Interviewer: What is the target, and where does the binder sit on it?

Designer: It is an Fe2+/Zn2+ uptake regulation protein from Mycobacteriaceae. The site comprises the edge of a beta sheet, the face of that sheet and a neighbouring helix. The 92-residue minibinder pairs a strand with the edge and lays a helix alongside. All structures and binding outcomes here are computed predictions, not measurements.

Interviewer: The target sequence is: MSSPAAPRRRRATVKQRTVLEVLRAQENFRSAQQLYQDIRQNQQLRIGLTSVYRILRALAADRIAETQRAEDGEILYRLRTEAGHRHYLLCRQCGRAVAFTPVDIEEHTRRLSRQHHYADVTHYVDLYGTCPLCQNTQP

The starting binder is: QATLRGRRVDPSIPRLQANEDPTDVTYRLFAPDPDDPGRPVQVMRARAPARGDLDDLLDQASRVFMRMLDRLLELAAADAVLDEPIEIDLDQ

Predicted starting complex, target first:
């Protein structure tokens, strides 16, 4: 009376689509745990936190999701909307992000690369603050 | 090549983190340790007054980053051996 196990490939595909749907629903950067809890509350899918982590890492490796570090070093995720390198001012409370292009830093980095003969200098500039919406909910 | 507390400091991939609080912005410059890439080394820090808008913050962050990067490259060229992160005085 034992049933054959469902193919793992089909279950992973449903779980991957569910994580993608949750990522599409909001633009805020969110941790795996926050995404997991959103799935548990709003989706009819039983999924473990470990599976959410694995799916998010795979989506980031495939450049479908983008990542940022929170102030404490935790990895945050959202759906990638554009190719290329982007810099963000990130709200430390809600994960809202404003993209910016630090032209002076880009130009300085290129000049230093040439002066010191580095082939590929990569830089990161991460800004953290509290967005106006979160400021208004604190008092 | 520079080291901090025995960890290697790769100057080719600097990361500036700027944390704005109501009164101050704290800047930290990180660089990878090739022997432990999941734990970047904080090489420098600085503190500056908070800014009221993004353009002012970007201008301040740009000046801080350029100064920290110049210092990082000096340390790398000198094969510096550091016991603590460097505190950068932005009043100079």
């Amino acid at each position: 009376m034992s049933s054959p196990a469902a193919p793992r490939r089909r279950r992973a595909t449903v779980k991957q689509r569910t994580v993608l749907e949750v990522l599409r629903a909001q633009e805020n950067f969110r941790s795996a745990q926050q995404l997991y809890q959103d799935i548990r509350q709003n989706q009819q899918l039983r999924i473990g936190l470990t599976s959410v982590y694995r799916i998010l890492r795979a989506l980031a490796a495939d450049r479908i999701a983008e990542t940022q570090r929170a102030e404490d070093g935790e990895i945050l995720y959202r759906l990638r909307t554009e190719a290329g390198h982007r810099h963000y001012l990130l709200c430390r409370q809600c994960g809202r992000a404003v993209a910016f292009t630090p032209v002076d830093i880009e130009e300085h980095t290129r000049r230093l690369s040439r002066q010191h003969h580095y082939a590929d200098v990569t830089h990161y500039v991460d800004l953290y603050g509290t967005c106006p919406l979160c400021q208004n909910t604190q008092p | 090549q520079a080291t901090l507390r025995g960890r290697r400091v790769d100057p080719s991939i600097p990361r500036l983190q700027a944390n704005e609080d109501p009164t101050d912005v704290t800047y930290r410059l990180f660089a990878p340790d090739p022997d432990d890439p999941g734990r970047p080394v904080q090489v420098m820090r600085a503190r500056a007054p908070a800014r009221g808008d993004l353009d002012d913050l970007l201008d301040q962050a740009s000046r801080v980053f350029m100064r920290m990067l110049d210092r990082l490259l000096e340390l790398a060229a000198a094969d510096a051996v550091l016991d603590e992160p460097i505190e950068i005085d932005l009043d100079q």

Each design makes one binder substitution in the reference, meaning the best design so far. In what direction, if any, does D21V move binding?

Designer: Sharply downward, in the prediction. Binder D21, in a loop just after the pairing strand, forms a salt bridge with target R92. With valine, the binder cannot be placed reliably. A branched, nonpolar side chain may be a poor neighbour for that arginine. The start remains the reference.

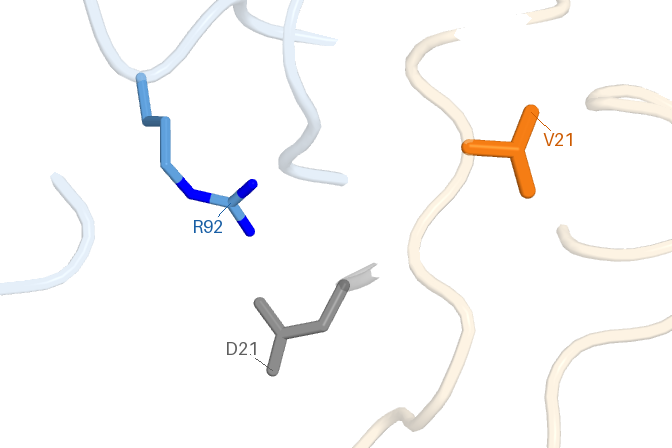
D21V is overlaid on the reference pose beside target R92, with the old side chain gray, the new one orange and the target blue. Throughout, dashed lines are the polar contacts of just the one model drawn; the description keeps to bonds found in a majority of the models.

Interviewer: Is R15K a favourable change?

Designer: No, it is predicted to be unfavourable. On the binder's strand, R15 lies against target Y124 and makes a salt bridge with target D126. Lysine keeps the charge but yields no dependable complex, which suggests that arginine's flat, branching tip matters too. R15 stays.

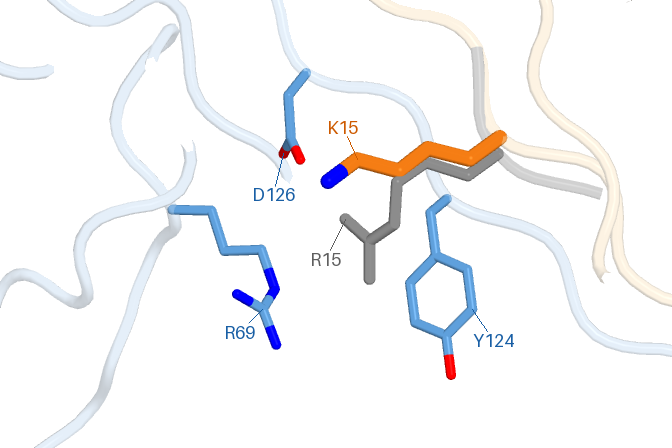
R15K is shown with target R69, Y124 and D126.

Interviewer: Would you estimate that L73F improves, impairs or maintains binding?

Designer: It is predicted to improve binding greatly, and becomes the reference. Leucine on the binder's helix touches target L112 and H116. Phenylalanine keeps both and also reaches target Y118 and V121, so the larger ring probably fills this hydrophobic pocket better. Contacts shift elsewhere too, including a new backbone hydrogen bond from binder M66 to target H108.

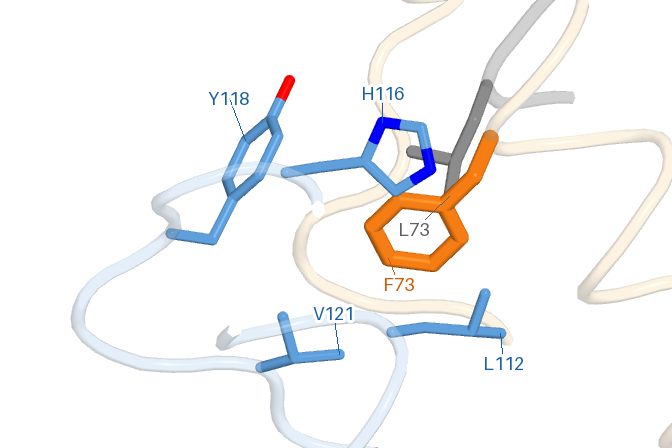
L73F is shown among target L112, H116, Y118 and V121.

Interviewer: How would you characterise the effect of P11Y?

Designer: Very unfavourable: predicted binding suffers badly. Proline in this binder loop rests against target Y118, whereas the tyrosine design has no trustworthy placement. The loop may need proline's rigidity or lack room for a large ring. P11 is retained.

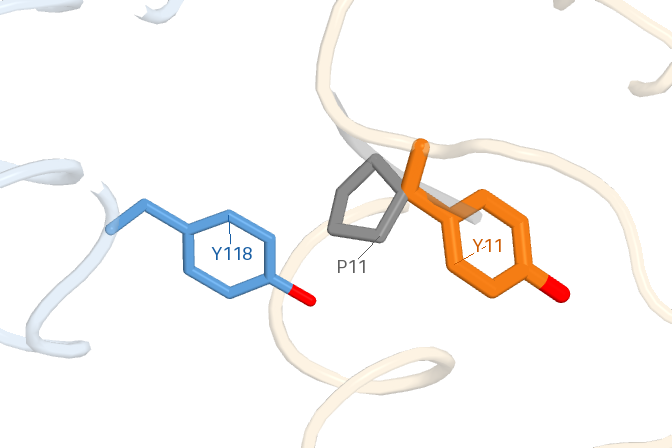
P11Y is shown next to target Y118.

Interviewer: Would L54A be worth keeping?

Designer: Yes, modelled binding improves, and this design is now the reference. Leucine on the binder's helix contacts target V98, while alanine only grazes target L89. Further along, binder A61 gains contact with target L127. Trimming the side chain may let the helix settle against the sheet.

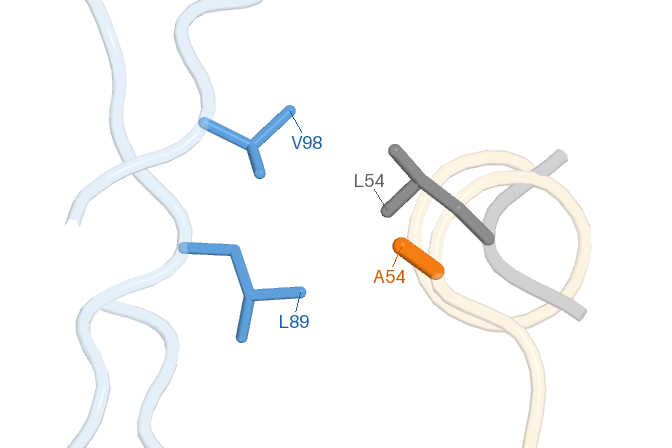
L54A is shown with target L89 and V98.

Interviewer: Which way, if any, does S12Y move binding?

Designer: Steeply downward, as computed, so serine stays. In the binder's loop, S12 makes a backbone hydrogen bond with target T122. Tyrosine loses that bond and leans on target Y118 and V121, while binder P14, A61 and S62 each lose a contact. Accommodating the ring seems to disturb the wider fit.

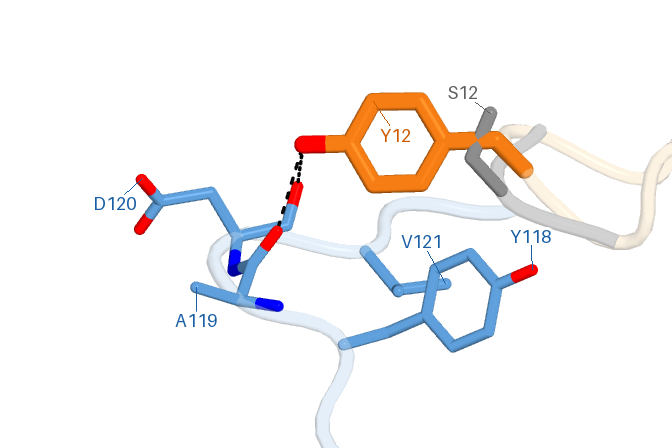
S12Y is shown with target Y118, A119, D120 and V121.

Interviewer: Could you say whether F73D is favourable?

Designer: It is strongly unfavourable in the prediction. Phenylalanine sits among target L112, H116, Y118 and V121, and with aspartate no convincing complex emerges. A short, charged side chain would presumably leave the pocket unfilled and be costly to remove from water. F73 remains.

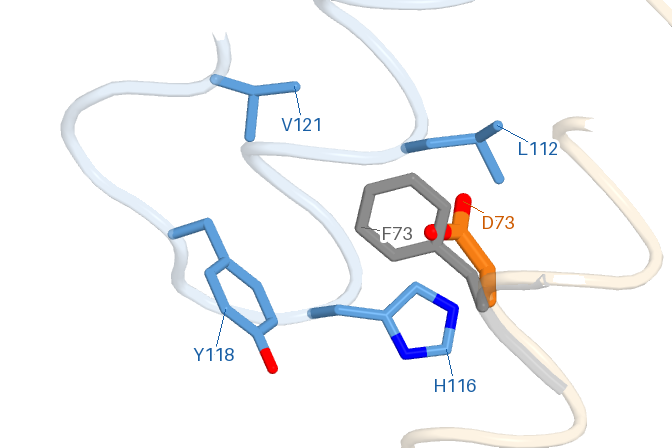
F73D is overlaid on the reference pose with target L112, H116, Y118 and V121.

Interviewer: Does D21N improve, impair or maintain binding?

Designer: It is expected to maintain it, and the reference keeps D21. The salt bridge to target R92 gives way to a glancing contact, so the charge appears dispensable. Given how valine fares, this loop position may depend more on the polarity or shape that aspartate and asparagine share.

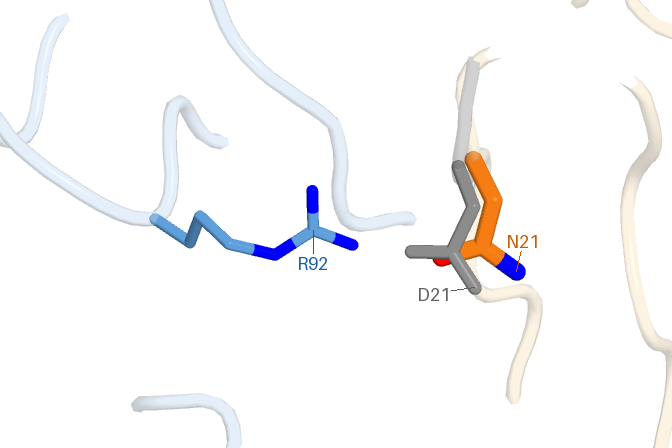
D21N is shown beside target R92.

Interviewer: What is the effect of M66R?

Designer: Neutral: predicted binding is essentially unaltered, so M66 stays. Methionine on the binder's helix touches target D104, I105 and H108. Arginine keeps H108 and forms a salt bridge with D104, but both it and binder S62 lose contact with target I105. The charge pairing may offset the lost packing.

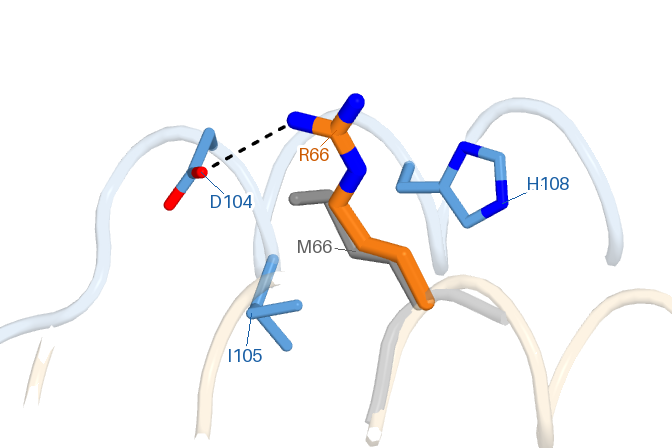
M66R is shown with target D104, I105 and H108.

Interviewer: If L58I were adopted, would it be worth keeping?

Designer: Yes, computed binding improves, and I58 joins the reference. Both side chains reach from the binder's helix to target F100, so the contacts do not explain the gain. Isoleucine branches closer to the backbone and may simply fit the ring better.

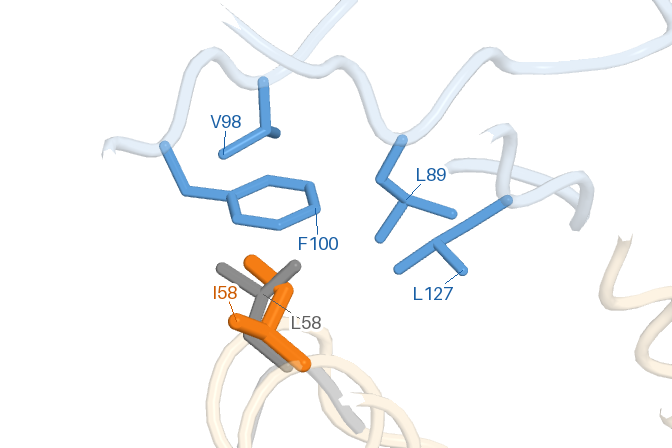
L58I is shown with target L89, V98, F100 and L127.

Interviewer: In what direction does E20I move binding, if at all?

Designer: Predicted binding stays about where it is, and E20 is kept. Either residue on the binder's strand uses its backbone to hydrogen bond with target R92 and Y128. Isoleucine adds packing against Y128, and the binder's helix gains a contact with target L112 while losing one with target L89. The backbone seems to do the work here.

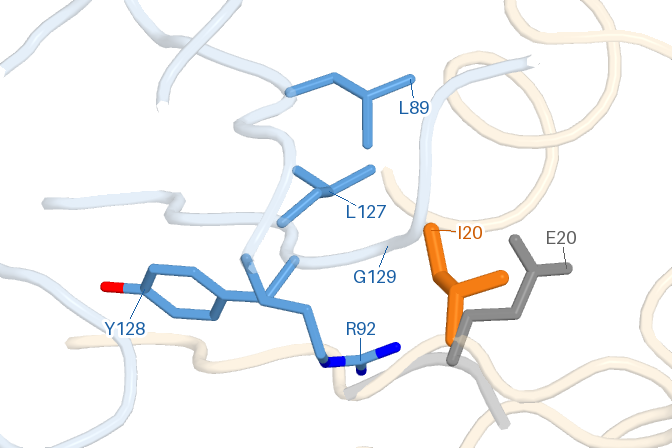
E20I is shown with target L89, R92, L127, Y128 and G129.

Interviewer: Is L16E a favourable substitution?

Designer: No, modelled binding is far worse, and leucine stays. Binder L16 lies within the pairing strand, with backbone hydrogen bonds to target Y124 and D126 and its side chain against target V125. The glutamate design finds no reliable position, probably because pairing the strands would bury its charge.

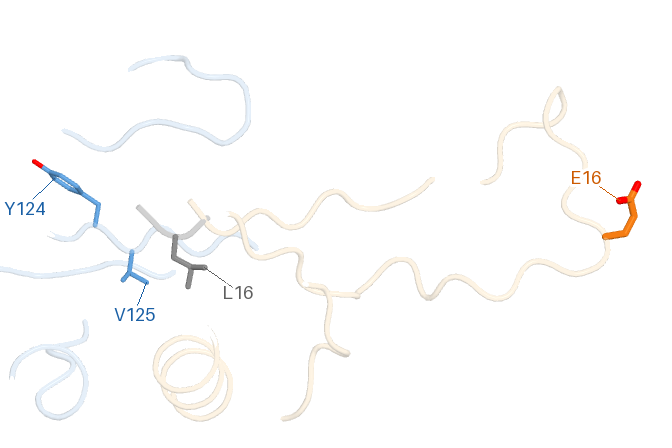
L16E is overlaid on the reference pose with target Y124 and V125.

Interviewer: What is your estimate for L16F: improved, impaired or maintained?

Designer: Maintained, according to the prediction. Phenylalanine preserves leucine's backbone bonds and its contact with target V125, and extends to target L127. The position appears to need a hydrophobic side chain without rewarding extra size. The reference keeps L16.

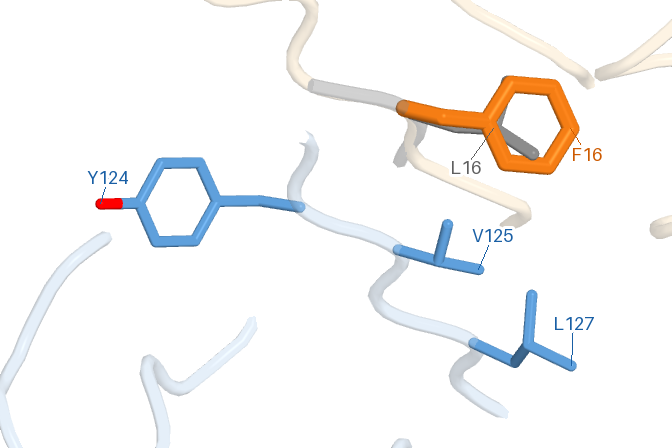
L16F is shown with target Y124, V125 and L127.

Interviewer: How would you characterise A61W?

Designer: Unfavourable, with a large predicted loss, so A61 remains. Alanine on the binder's helix touches target L127. Tryptophan also reaches target F100, P102, I105 and V125, but binder L16 loses its contact with V125. The bulky ring probably wedges into a space that is already snug, so touching more residues need not mean a better fit.

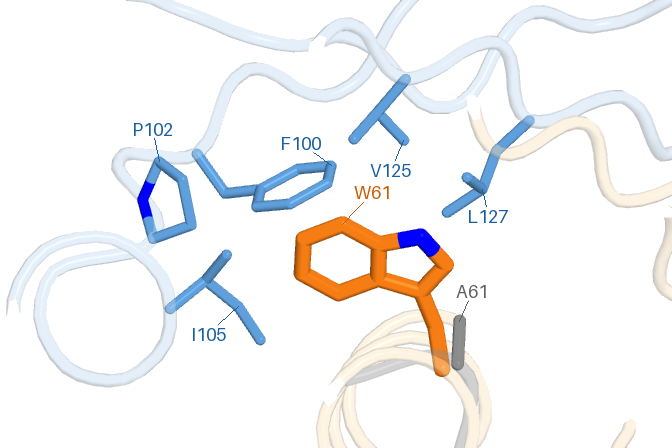
A61W is shown among target F100, P102, I105, V125 and L127.

Interviewer: Would E20K be worth adopting?

Designer: Not especially, as computed binding barely changes, and E20 stays. Lysine makes the same backbone hydrogen bonds to target R92 and Y128. With acidic, basic and hydrophobic residues faring alike, the side chain here seems to matter little.

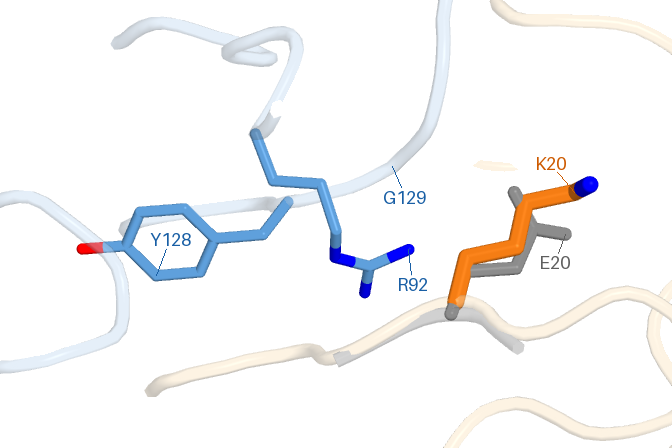
E20K is shown with target R92, Y128 and G129.

Interviewer: Does M66K move binding in either direction?

Designer: No, the prediction stays about level, and methionine is retained. Lysine gives up the contact with target I105 and the backbone hydrogen bond to target H108, but still lies against H108 and forms a salt bridge with target D104. As with arginine, it looks like an even trade.

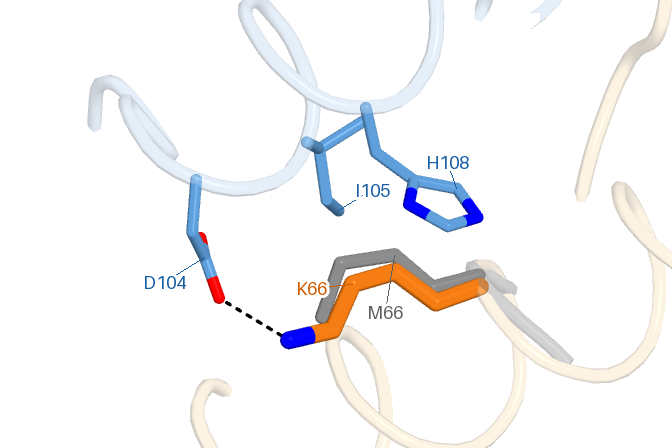
M66K is shown with target D104, I105 and H108.

Interviewer: Is I58E favourable for binding?

Designer: No, predicted binding is weaker, so I58 stays. Glutamate still contacts target F100, as isoleucine does. The likely difference is chemical: an aromatic ring on a hydrophobic sheet face offers little to a carboxylate that would otherwise be surrounded by water.

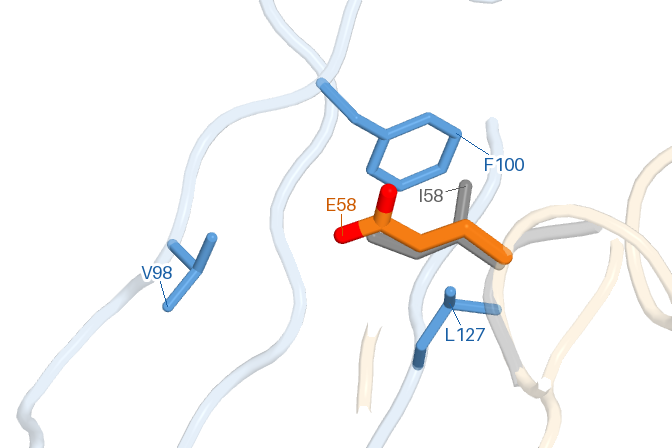
I58E is shown with target V98, F100 and L127.

Interviewer: Would you expect P14I to improve, impair or maintain binding?

Designer: It is predicted to maintain it. Binder P14, just before the strand, touches target V121 and H123 and makes a backbone hydrogen bond with target Y124. Isoleucine loses H123 but adds a backbone bond to target T122, plausibly through the amide hydrogen that proline lacks. Binder M66 also loses contact with target I105. The changes appear to cancel, and P14 is kept.

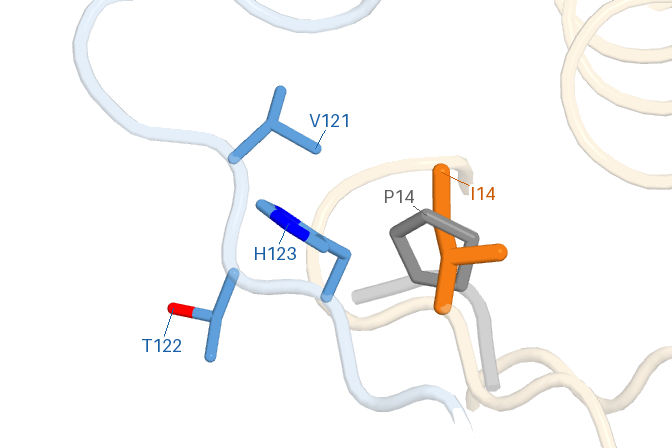
P14I is shown with target V121, T122 and H123.

Interviewer: How would you describe the effect of F73Y?

Designer: Neutral: modelled binding is about the same, and F73 stays. Tyrosine still meets target L112, H116 and Y118, although neither it nor binder P14 now touches target V121. Set beside leucine and aspartate, this suggests that an aromatic ring is what suits the pocket.

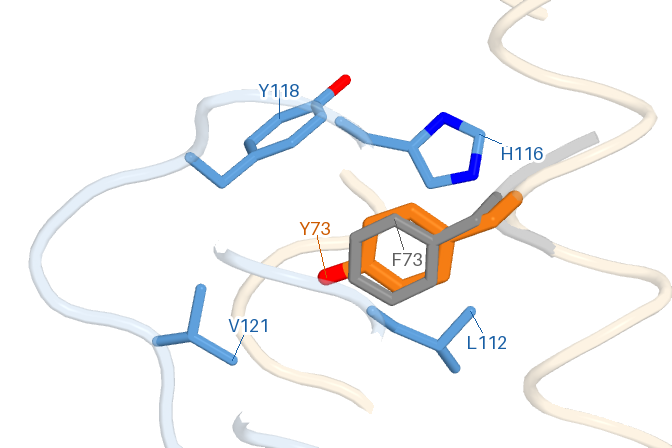
F73Y is shown among target L112, H116, Y118 and V121.

Interviewer: Which design ranks best overall?

Designer: The one carrying L54A, L58I and L73F. It is predicted to bind far better than the start, and its interface is modelled with confidence.

Its sequence is: QATLRGRRVDPSIPRLQANEDPTDVTYRLFAPDPDDPGRPVQVMRARAPARGDADDLIDQASRVFMRMLDRLFELAAADAVLDEPIEIDLDQ

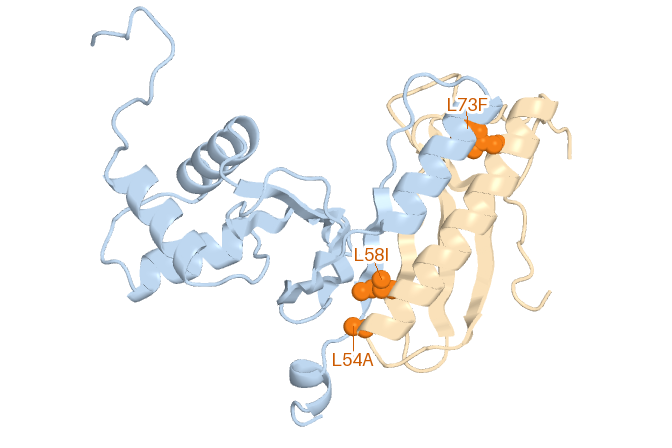
The whole final complex is shown with the target pale blue, the binder pale orange and the side chains changed by L54A, L58I and L73F as orange spheres.

Interviewer: What does this target want from a binder?

Designer: The predictions favour a binder strand and adjoining loop whose backbone pairs with target T122, Y124, D126 and Y128. Along that stretch of the binder, they prefer arginine at 15, facing target Y124 and D126, and leucine or phenylalanine at 16, over target V125. Aspartate or asparagine suits binder position 21, beside target R92.

On the binder's helix, they favour an aromatic ring at 73 for the pocket around target L112, H116 and Y118, isoleucine at 58 against target F100, and small alanines at 54 and 61. There is more freedom at binder positions 14, 20 and 66, where the substitutions tried change little.

They weigh against acidic side chains at the binder's hydrophobic positions 16, 58 and 73, lysine at 15, valine at 21, and bulky aromatic rings at 11, 12 and 61.